# Nanobody swaps against a succinate dehydrogenase

The target is a protein from Rhodobacterales annotated as succinate dehydrogenase, and the sequence may cover just one domain. The site lies on two helical stretches, one near the start of the chain and one near its middle.

Target sequence: MRRVTLIIASLAALGACSELSAEGDRIARASAKGVVNGVVANQFPGMNVAPITDCIIDNAAISEVYMIAEAAVVGPTPATSQLILDIAQRPATVECAANTALDSVLLGVR

Starting nanobody: QVQLVESGGGLVQAGGSLRLSCAASGFTLPPLSVHWYRQAPGKEREWVAAILIVRGTTHYADSVKGRFTISRDNAKNTVYLQMNSLKPEDTAVYYCNVVTVDDDGNFDDYWGQGTQVTVSA

Computed backbone of the complex, before any changes:
Amino acid sequence: MRRVTLIIASLAALGACSELSAEGDRIARASAKGVVNGVVANQFPGMNVAPITDCIIDNAAISEVYMIAEAAVVGPTPATSQLILDIAQRPATVECAANTALDSVLLGVR
Amino acid sequence: QVQLVESGGGLVQAGGSLRLSCAASGFTLPPLSVHWYRQAPGKEREWVAAILIVRGTTHYADSVKGRFTISRDNAKNTVYLQMNSLKPEDTAVYYCNVVTVDDDGNFDDYWGQGTQVTVSA
Repeated sequence: MRRVTLIIASLAALGACSELSAEGDRIARASAKGVVNGVVANQFPGMNVAPITDCIIDNAAISEVYMIAEAAVVGPTPATSQLILDIAQRPATVECAANTALDSVLLGVR
Repeated sequence: QVQLVESGGGLVQAGGSLRLSCAASGFTLPPLSVHWYRQAPGKEREWVAAILIVRGTTHYADSVKGRFTISRDNAKNTVYLQMNSLKPEDTAVYYCNVVTVDDDGNFDDYWGQGTQVTVSA
């Protein structure tokens, strides 16, 4: 029993490190979502951009998410906008956006 | 409630150094970033430096690059601004600014009351 308790305590410490990494990725994705929303809304005023934003974030590499998230701090640049547009044009992003539109039709919300 | 307390300001001769501290408490979500701003009398508030809390990435205004260093002590939940090679032009009230973001991408920010830095010739 005492040795099992010590093993559980060690696993909890490792779990805490994993939670900090996952929390950091979550914060970076939340920040990047805010940046992408602003960039895409400026390019397409009056359009509902939320489905596109999620597809862009989901199809970005983690390093690209962190670069976009950083723009929330230092301000978006033309390079930020170009990166977002490049991700938006990826086949996986386009497929994601198309599937989201199809799901909306099938759910009958439109 | 969120509280931000700046400290470490004071009077120093040109060429000297000071270390500012920003102690943060009361956050329900981890912050995204911490910034330092400064405002000299009769001037607009200007951005000085930033640190992203998760990865520790740092950014500086051109006027302070190479002289100022922003850092964090995670154990103390405190952000520092080390100011070296101080010039009279660095005289200002220095403000700590903490930025948060929710899961929907909405940003919010919090300000301290400021600490005075005075650099004499």

All structures and binding effects here are computed, not measured. Numbering runs sequentially along each chain, not by an antibody scheme. Swaps are always in the nanobody, and each variant is compared with the parent sequence, the best design so far.

## V101D/D103E

What happens when CDR3 gains an acid and lengthens another? V101 rests against target A30 and S31, while D103 forms a salt bridge with target R26 and a backbone hydrogen bond with K33.

The variant is predicted to bind far worse, and no reliable complex emerges. Burying a charge beside alanine may be costly, though either swap could be responsible.

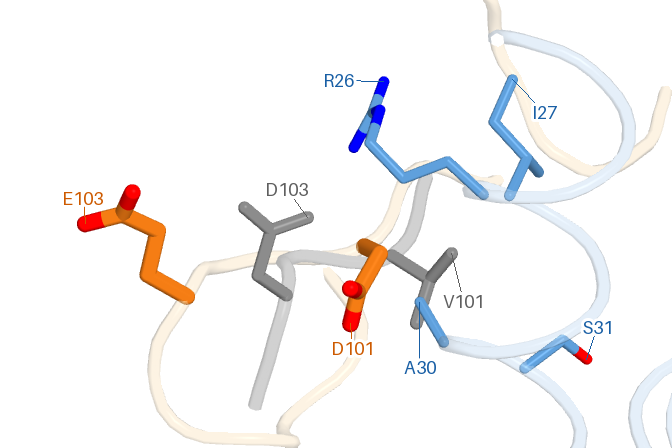
V101D/D103E is overlaid on the earlier pose near target R26, I27, A30 and S31, with old side chains gray, new ones orange and target residues blue. Dashes in these pictures mark polar contacts in a single prediction; the discussion ignores those that don't recur across predictions.

## S33F/R55D

How do an aromatic ring in CDR1 and a charge reversal in CDR2 fare? S33 grazes target V73, and R55 lies against target Y66.

The pair is computed to be highly unfavorable, leaving the placement uncertain. Phenylalanine may crowd the helix, or aspartate may be repelled by nearby target E70.

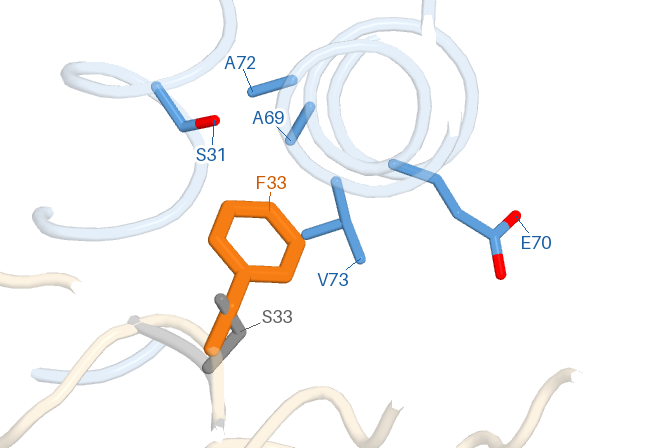
S33F is overlaid on the earlier pose beside target S31, A69, E70, A72 and V73.

## L52I/H59F/G105P

What follows from reshaping CDR2 and stiffening CDR3? L52 contacts target E70 and V73, and H59 hydrogen-bonds to E70 and touches V74. G105 skims target A30, K33 and G34.

By the model, this variant is much less likely to bind and has no dependable pose. Branching at 52, the ring exchange or proline's restricted backbone could each contribute.

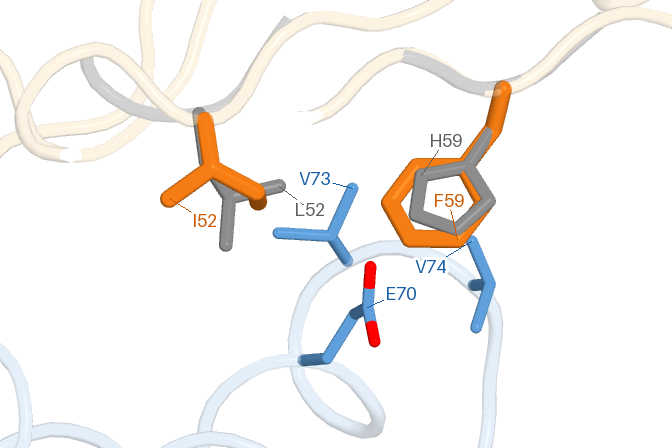
L52I/H59F is overlaid on the earlier pose near target E70, V73 and V74.

## V54I

What does one more carbon do in CDR2? V54 sits against target G24 and I27.

The swap is predicted to improve binding and is carried forward. I54 keeps both contacts and reaches target A28 and Y66, probably filling space between the two helices. Nanobody T57 also gains a hydrogen bond to target E70.

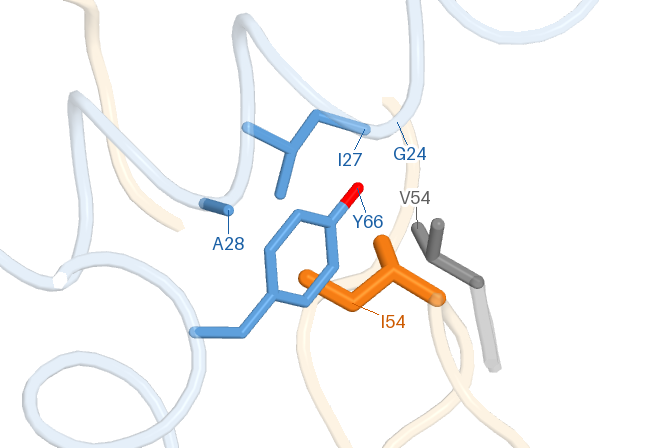
V54I is shown with target G24, I27, A28 and Y66.

## L32S/F107W

Can one hydrophobic residue shrink while another grows? L32 in CDR1 meets target S31, and F107 in CDR3 covers target S31, G34 and A72.

The combination is predicted to be severely damaging, with no trustworthy arrangement of the chains. Serine may leave a gap, or tryptophan may overfill the surface that accommodates phenylalanine.

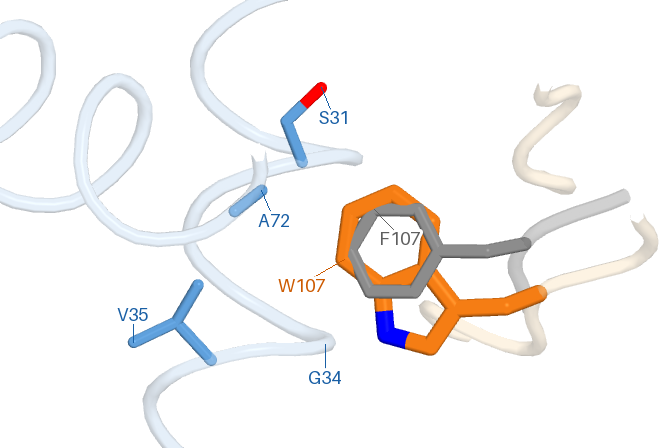
F107W is shown with target S31, G34, V35 and A72.

## P30S/I54T

How do hydroxyl groups serve in place of two nonpolar side chains? P30 in CDR1 touches target E23 and I27, and I54 spans G24, I27, A28 and Y66.

This variant is predicted to bind worse. S30 hydrogen-bonds to target E23 and R26, but T54 loses G24. Weaker nonpolar packing may outweigh the new bonds, although neither swap is tested alone.

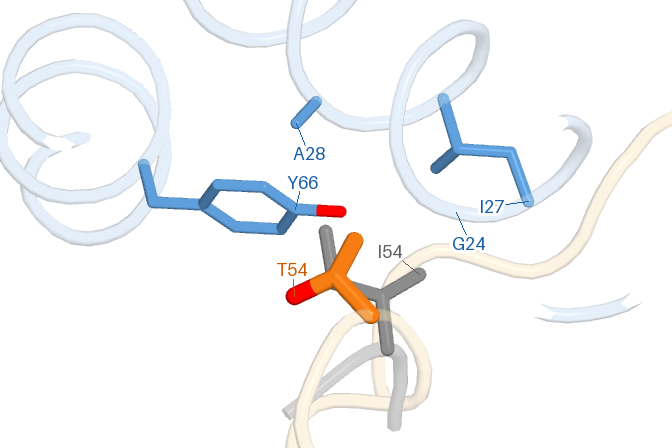
I54T is shown with target G24, I27, A28 and Y66.

## D102R/D104E/G105K

What if CDR3 becomes more positive? D102, D104 and G105 make only glancing contacts, with target A30, K33, G34 and N37 among them.

The model finds binding much less likely and cannot settle on a complex. The new basic residues may repel target K33, or losing glycine may distort the loop.

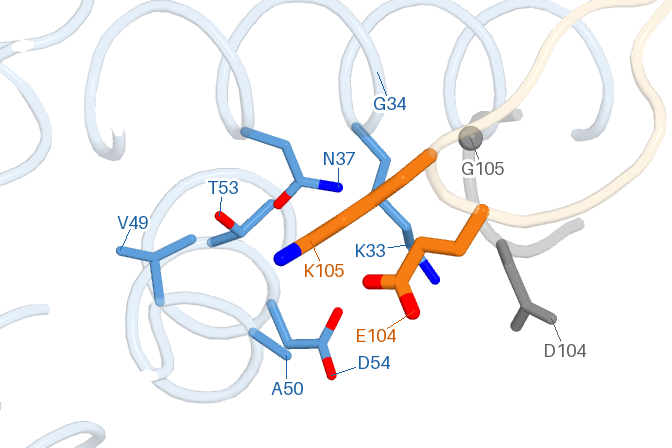
D104E/G105K is overlaid on the earlier pose near target K33, G34, N37 and D54.

## L32M/T57I

What comes of a flexible side chain at 32 and a nonpolar one at 57? L32 contacts target S31, and T57 hydrogen-bonds to target E70.

Together they are predicted to impair binding. M32 adds target A72, while I57 loses the hydrogen bond and only brushes E70. The cost could lie in either side chain's fit or in the lost bond.

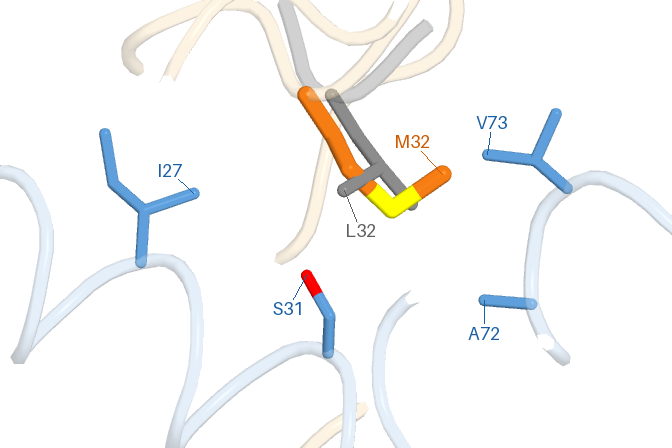
L32M is shown with target I27, S31, A72 and V73.

## P30D/L52G/H59W

What happens when CDR1 gains an acid and CDR2 redistributes its bulk? P30 meets target E23 and I27, L52 meets E70 and V73, and H59 contacts E70 and V74.

The trio is computed to be favorable and enters the parent sequence. D30 forms a salt bridge with target R26, despite lying near the like-charged E23. G52 has no lasting contact, while W59 gives up histidine's hydrogen bond and covers E70, V73 and V74. Glycine may make room for the larger ring, but no swap can be credited alone.

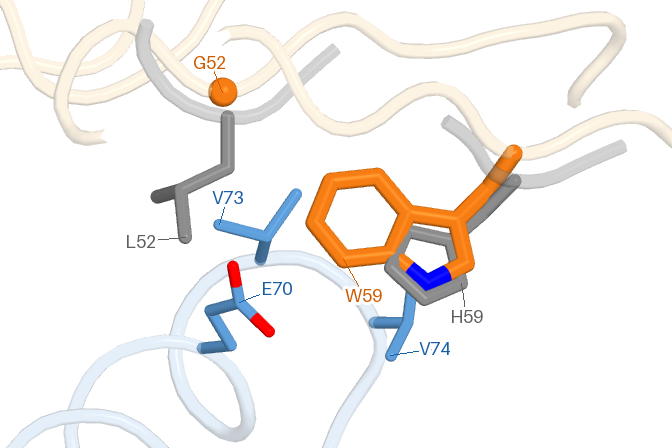
H59W/L52G is shown with target E70, V73 and V74.

## L32N/G52S/W59H

How does a more polar face fare? L32 touches target S31, G52 stays clear of the target, and W59 lies across E70, V73 and V74.

Binding is predicted to be far worse, and the model offers no credible placement. Losing nonpolar surface at 32 or 59 is a plausible cause.

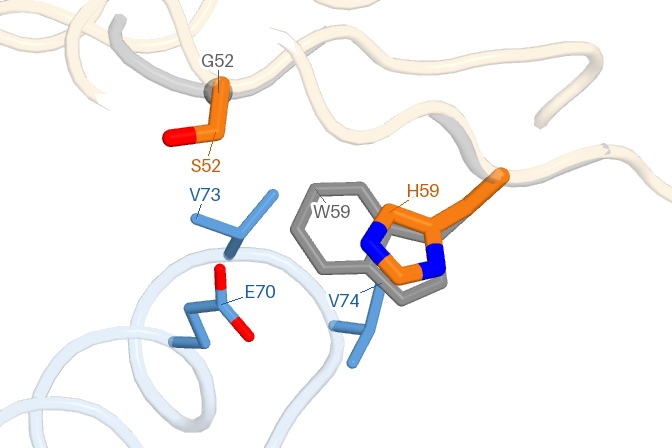
W59H/G52S is overlaid on the earlier pose near target E70, V73 and V74.

## V101I

What does one more carbon do in CDR3? V101 rests on target A30.

This swap alone is predicted to be very damaging, with no reliable pose. Since the chemistry hardly changes, space here is probably tight, which could also explain the result with V101D/D103E.

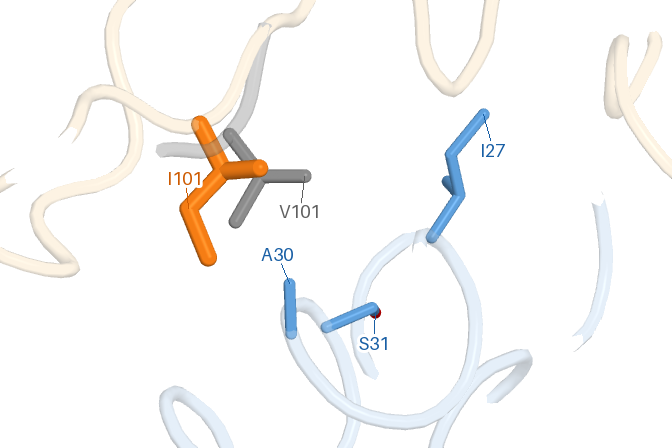
V101I is overlaid on the earlier pose beside target I27, A30 and S31.

## L29S/P31I

Do residues at the margin of CDR1 matter? L29 makes no consistent target contact, and P31 grazes target I27.

The variant is predicted to bind better and becomes the parent sequence. The swapped positions remain peripheral, but L32 gains target V73 and I54 gains A69. D30 moves away from target E23, and D103 loses its salt bridge to R26. The benefit may come indirectly from a resettled loop.

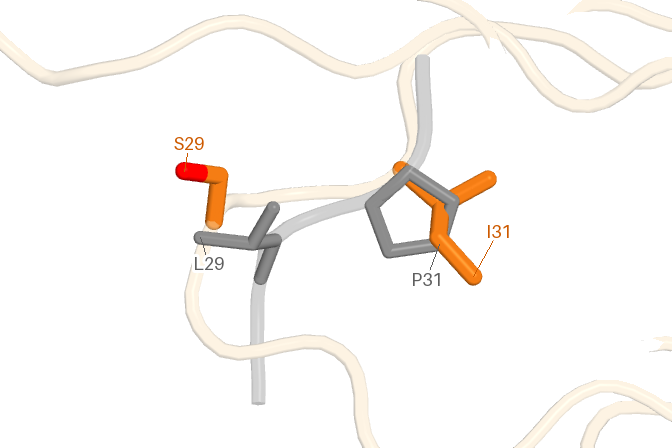
P31I/L29S is shown with no target residue near enough to draw.

## D30L/I31A/D104N

What follows from removing two acids and trimming position 31? D30 pairs with target R26 and touches I27. I31 brushes I27, and D104 skims target K33 and N37.

These swaps are computed to be unfavorable. L30 touches R26 and I27 but cannot form a salt bridge, while A31 and N104 stay marginal. D103 regains R26 and V101 gains target S31, but I54 loses A69. The missing charge at 30 is one possible cause.

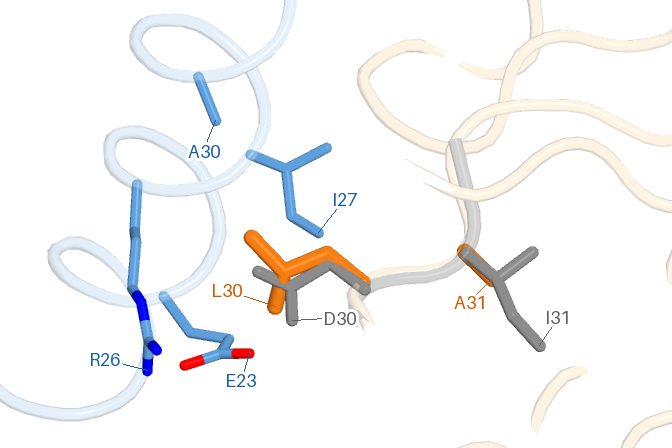
D30L/I31A is shown with target E23, R26, I27 and A30.

## I53T/T57V

What if CDR2 gains a hydroxyl at one position and loses it at another? I53 grazes target I27, and T57 hydrogen-bonds to target E70.

The pair is predicted to be advantageous and is kept. The nanobody repositions, T53 and V57 touch the target only lightly, and I54 loses A69. These contacts do not explain the gain, but the hydrogen bond from 57 appears dispensable.

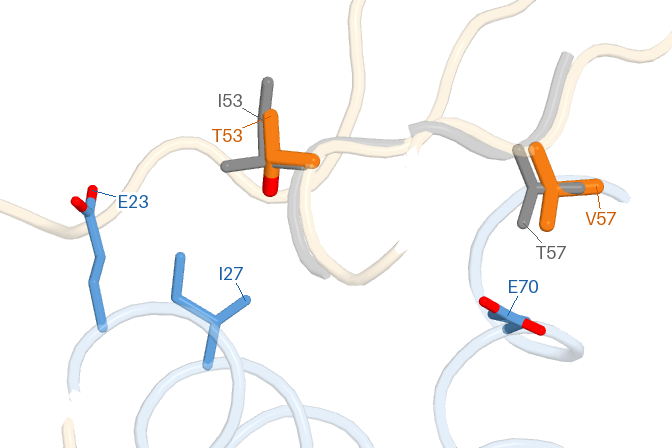
I53T/T57V is shown with target E23, I27 and E70.

## D30P/T53I

What happens when two starting residues return? D30 pairs with target R26, touches I27 and is again close to E23. T53 brushes I27.

The variant is much less likely to bind, by the model. P30 retains only I27, I53 has no stable contact, and D103 loses its backbone hydrogen bond to target K33. Both residues occur in earlier parent sequences, so their cost probably depends on the surrounding swaps.

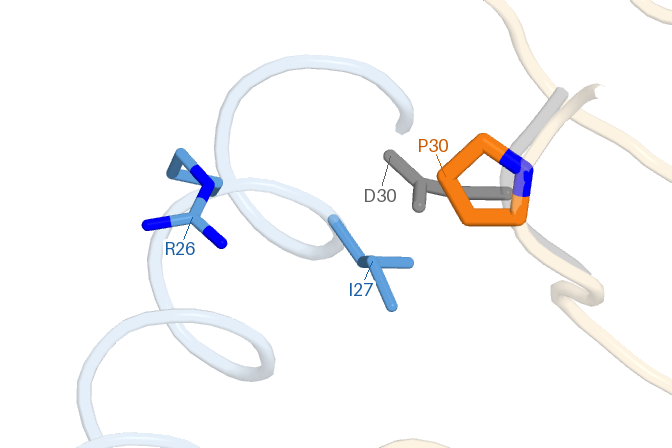
D30P is shown with target R26 and I27.

## S33T/D103V

How do two branched side chains fit? S33 now sits against target V73, and D103 hydrogen-bonds through its backbone to target K33.

They are predicted to impair binding greatly. The nanobody moves, T33 hydrogen-bonds to target E70, and V103 loses hold of the target. Nanobody L32 and H35 both lose V73, suggesting that the new bond cannot compensate for disrupted packing.

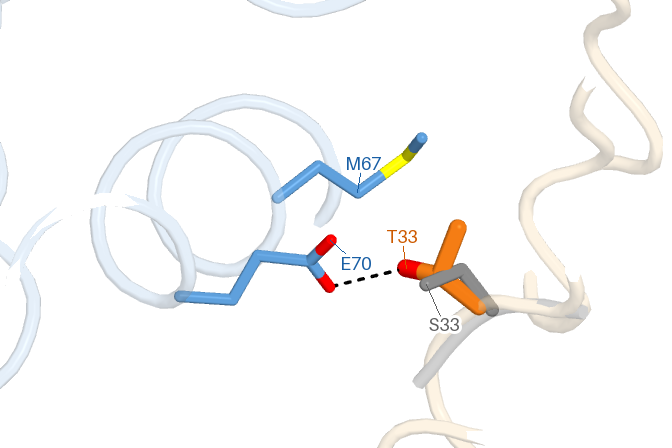
S33T is shown near target M67 and E70, with the old binder overlaid on the new pose.

## L32N

Can an amide of similar size stand in for leucine? L32 contacts target S31 and V73.

The swap is computed to be strongly unfavorable, and the complex becomes uncertain. Burying an amide beside valine is the likely penalty. This fits the outcomes of the earlier variants with polar residues at 32.

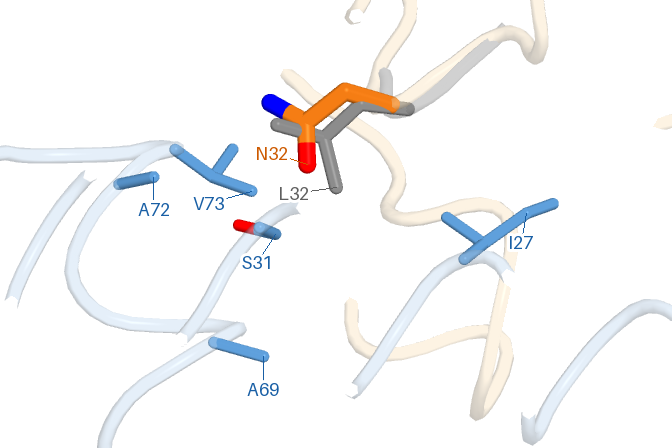
L32N is overlaid on the earlier pose near target I27, S31, A69, A72 and V73.

## The best design and what the target wants

The best design carries L29S/P30D/P31I/L52G/I53T/V54I/T57V/H59W. It is predicted to bind far better than the start, with a confidently modelled interface.

Final nanobody: QVQLVESGGGLVQAGGSLRLSCAASGFTSDILSVHWYRQAPGKEREWVAAIGTIRGVTWYADSVKGRFTISRDNAKNTVYLQMNSLKPEDTAVYYCNVVTVDDDGNFDDYWGQGTQVTVSA

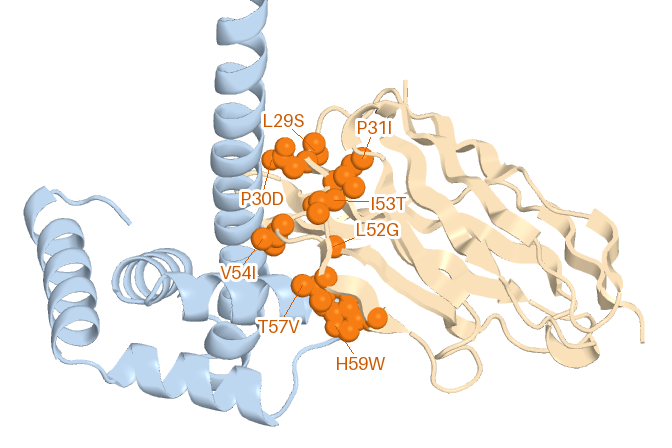
The final complex shows the target in pale blue, the nanobody in pale orange and side chains changed from the start as orange spheres.

The predictions favor closely fitted nonpolar side chains across both helices. Single swaps give the clearest evidence: isoleucine at 54 against target I27, A28 and Y66, leucine at 32 against S31 and V73, and valine at 101 against A30.

Grouped swaps give weaker support to W59 over target E70, V73 and V74 with glycine at 52, to D30 facing target R26, and to S29/I31 and T53/V57 at the margins. The modelled interface also relies on nanobody S33 and H35 against V73, R55 against Y66 with a salt bridge to E70, the D103 backbone at K33, and F107 over S31, G34 and A72.

The predictions argue against a polar residue at 32 or extra bulk at 101 and, less certainly, larger residues at 33 or 107 and added positive charge in CDR3. They do not favor trading well-fitted packing for extra hydrogen bonds.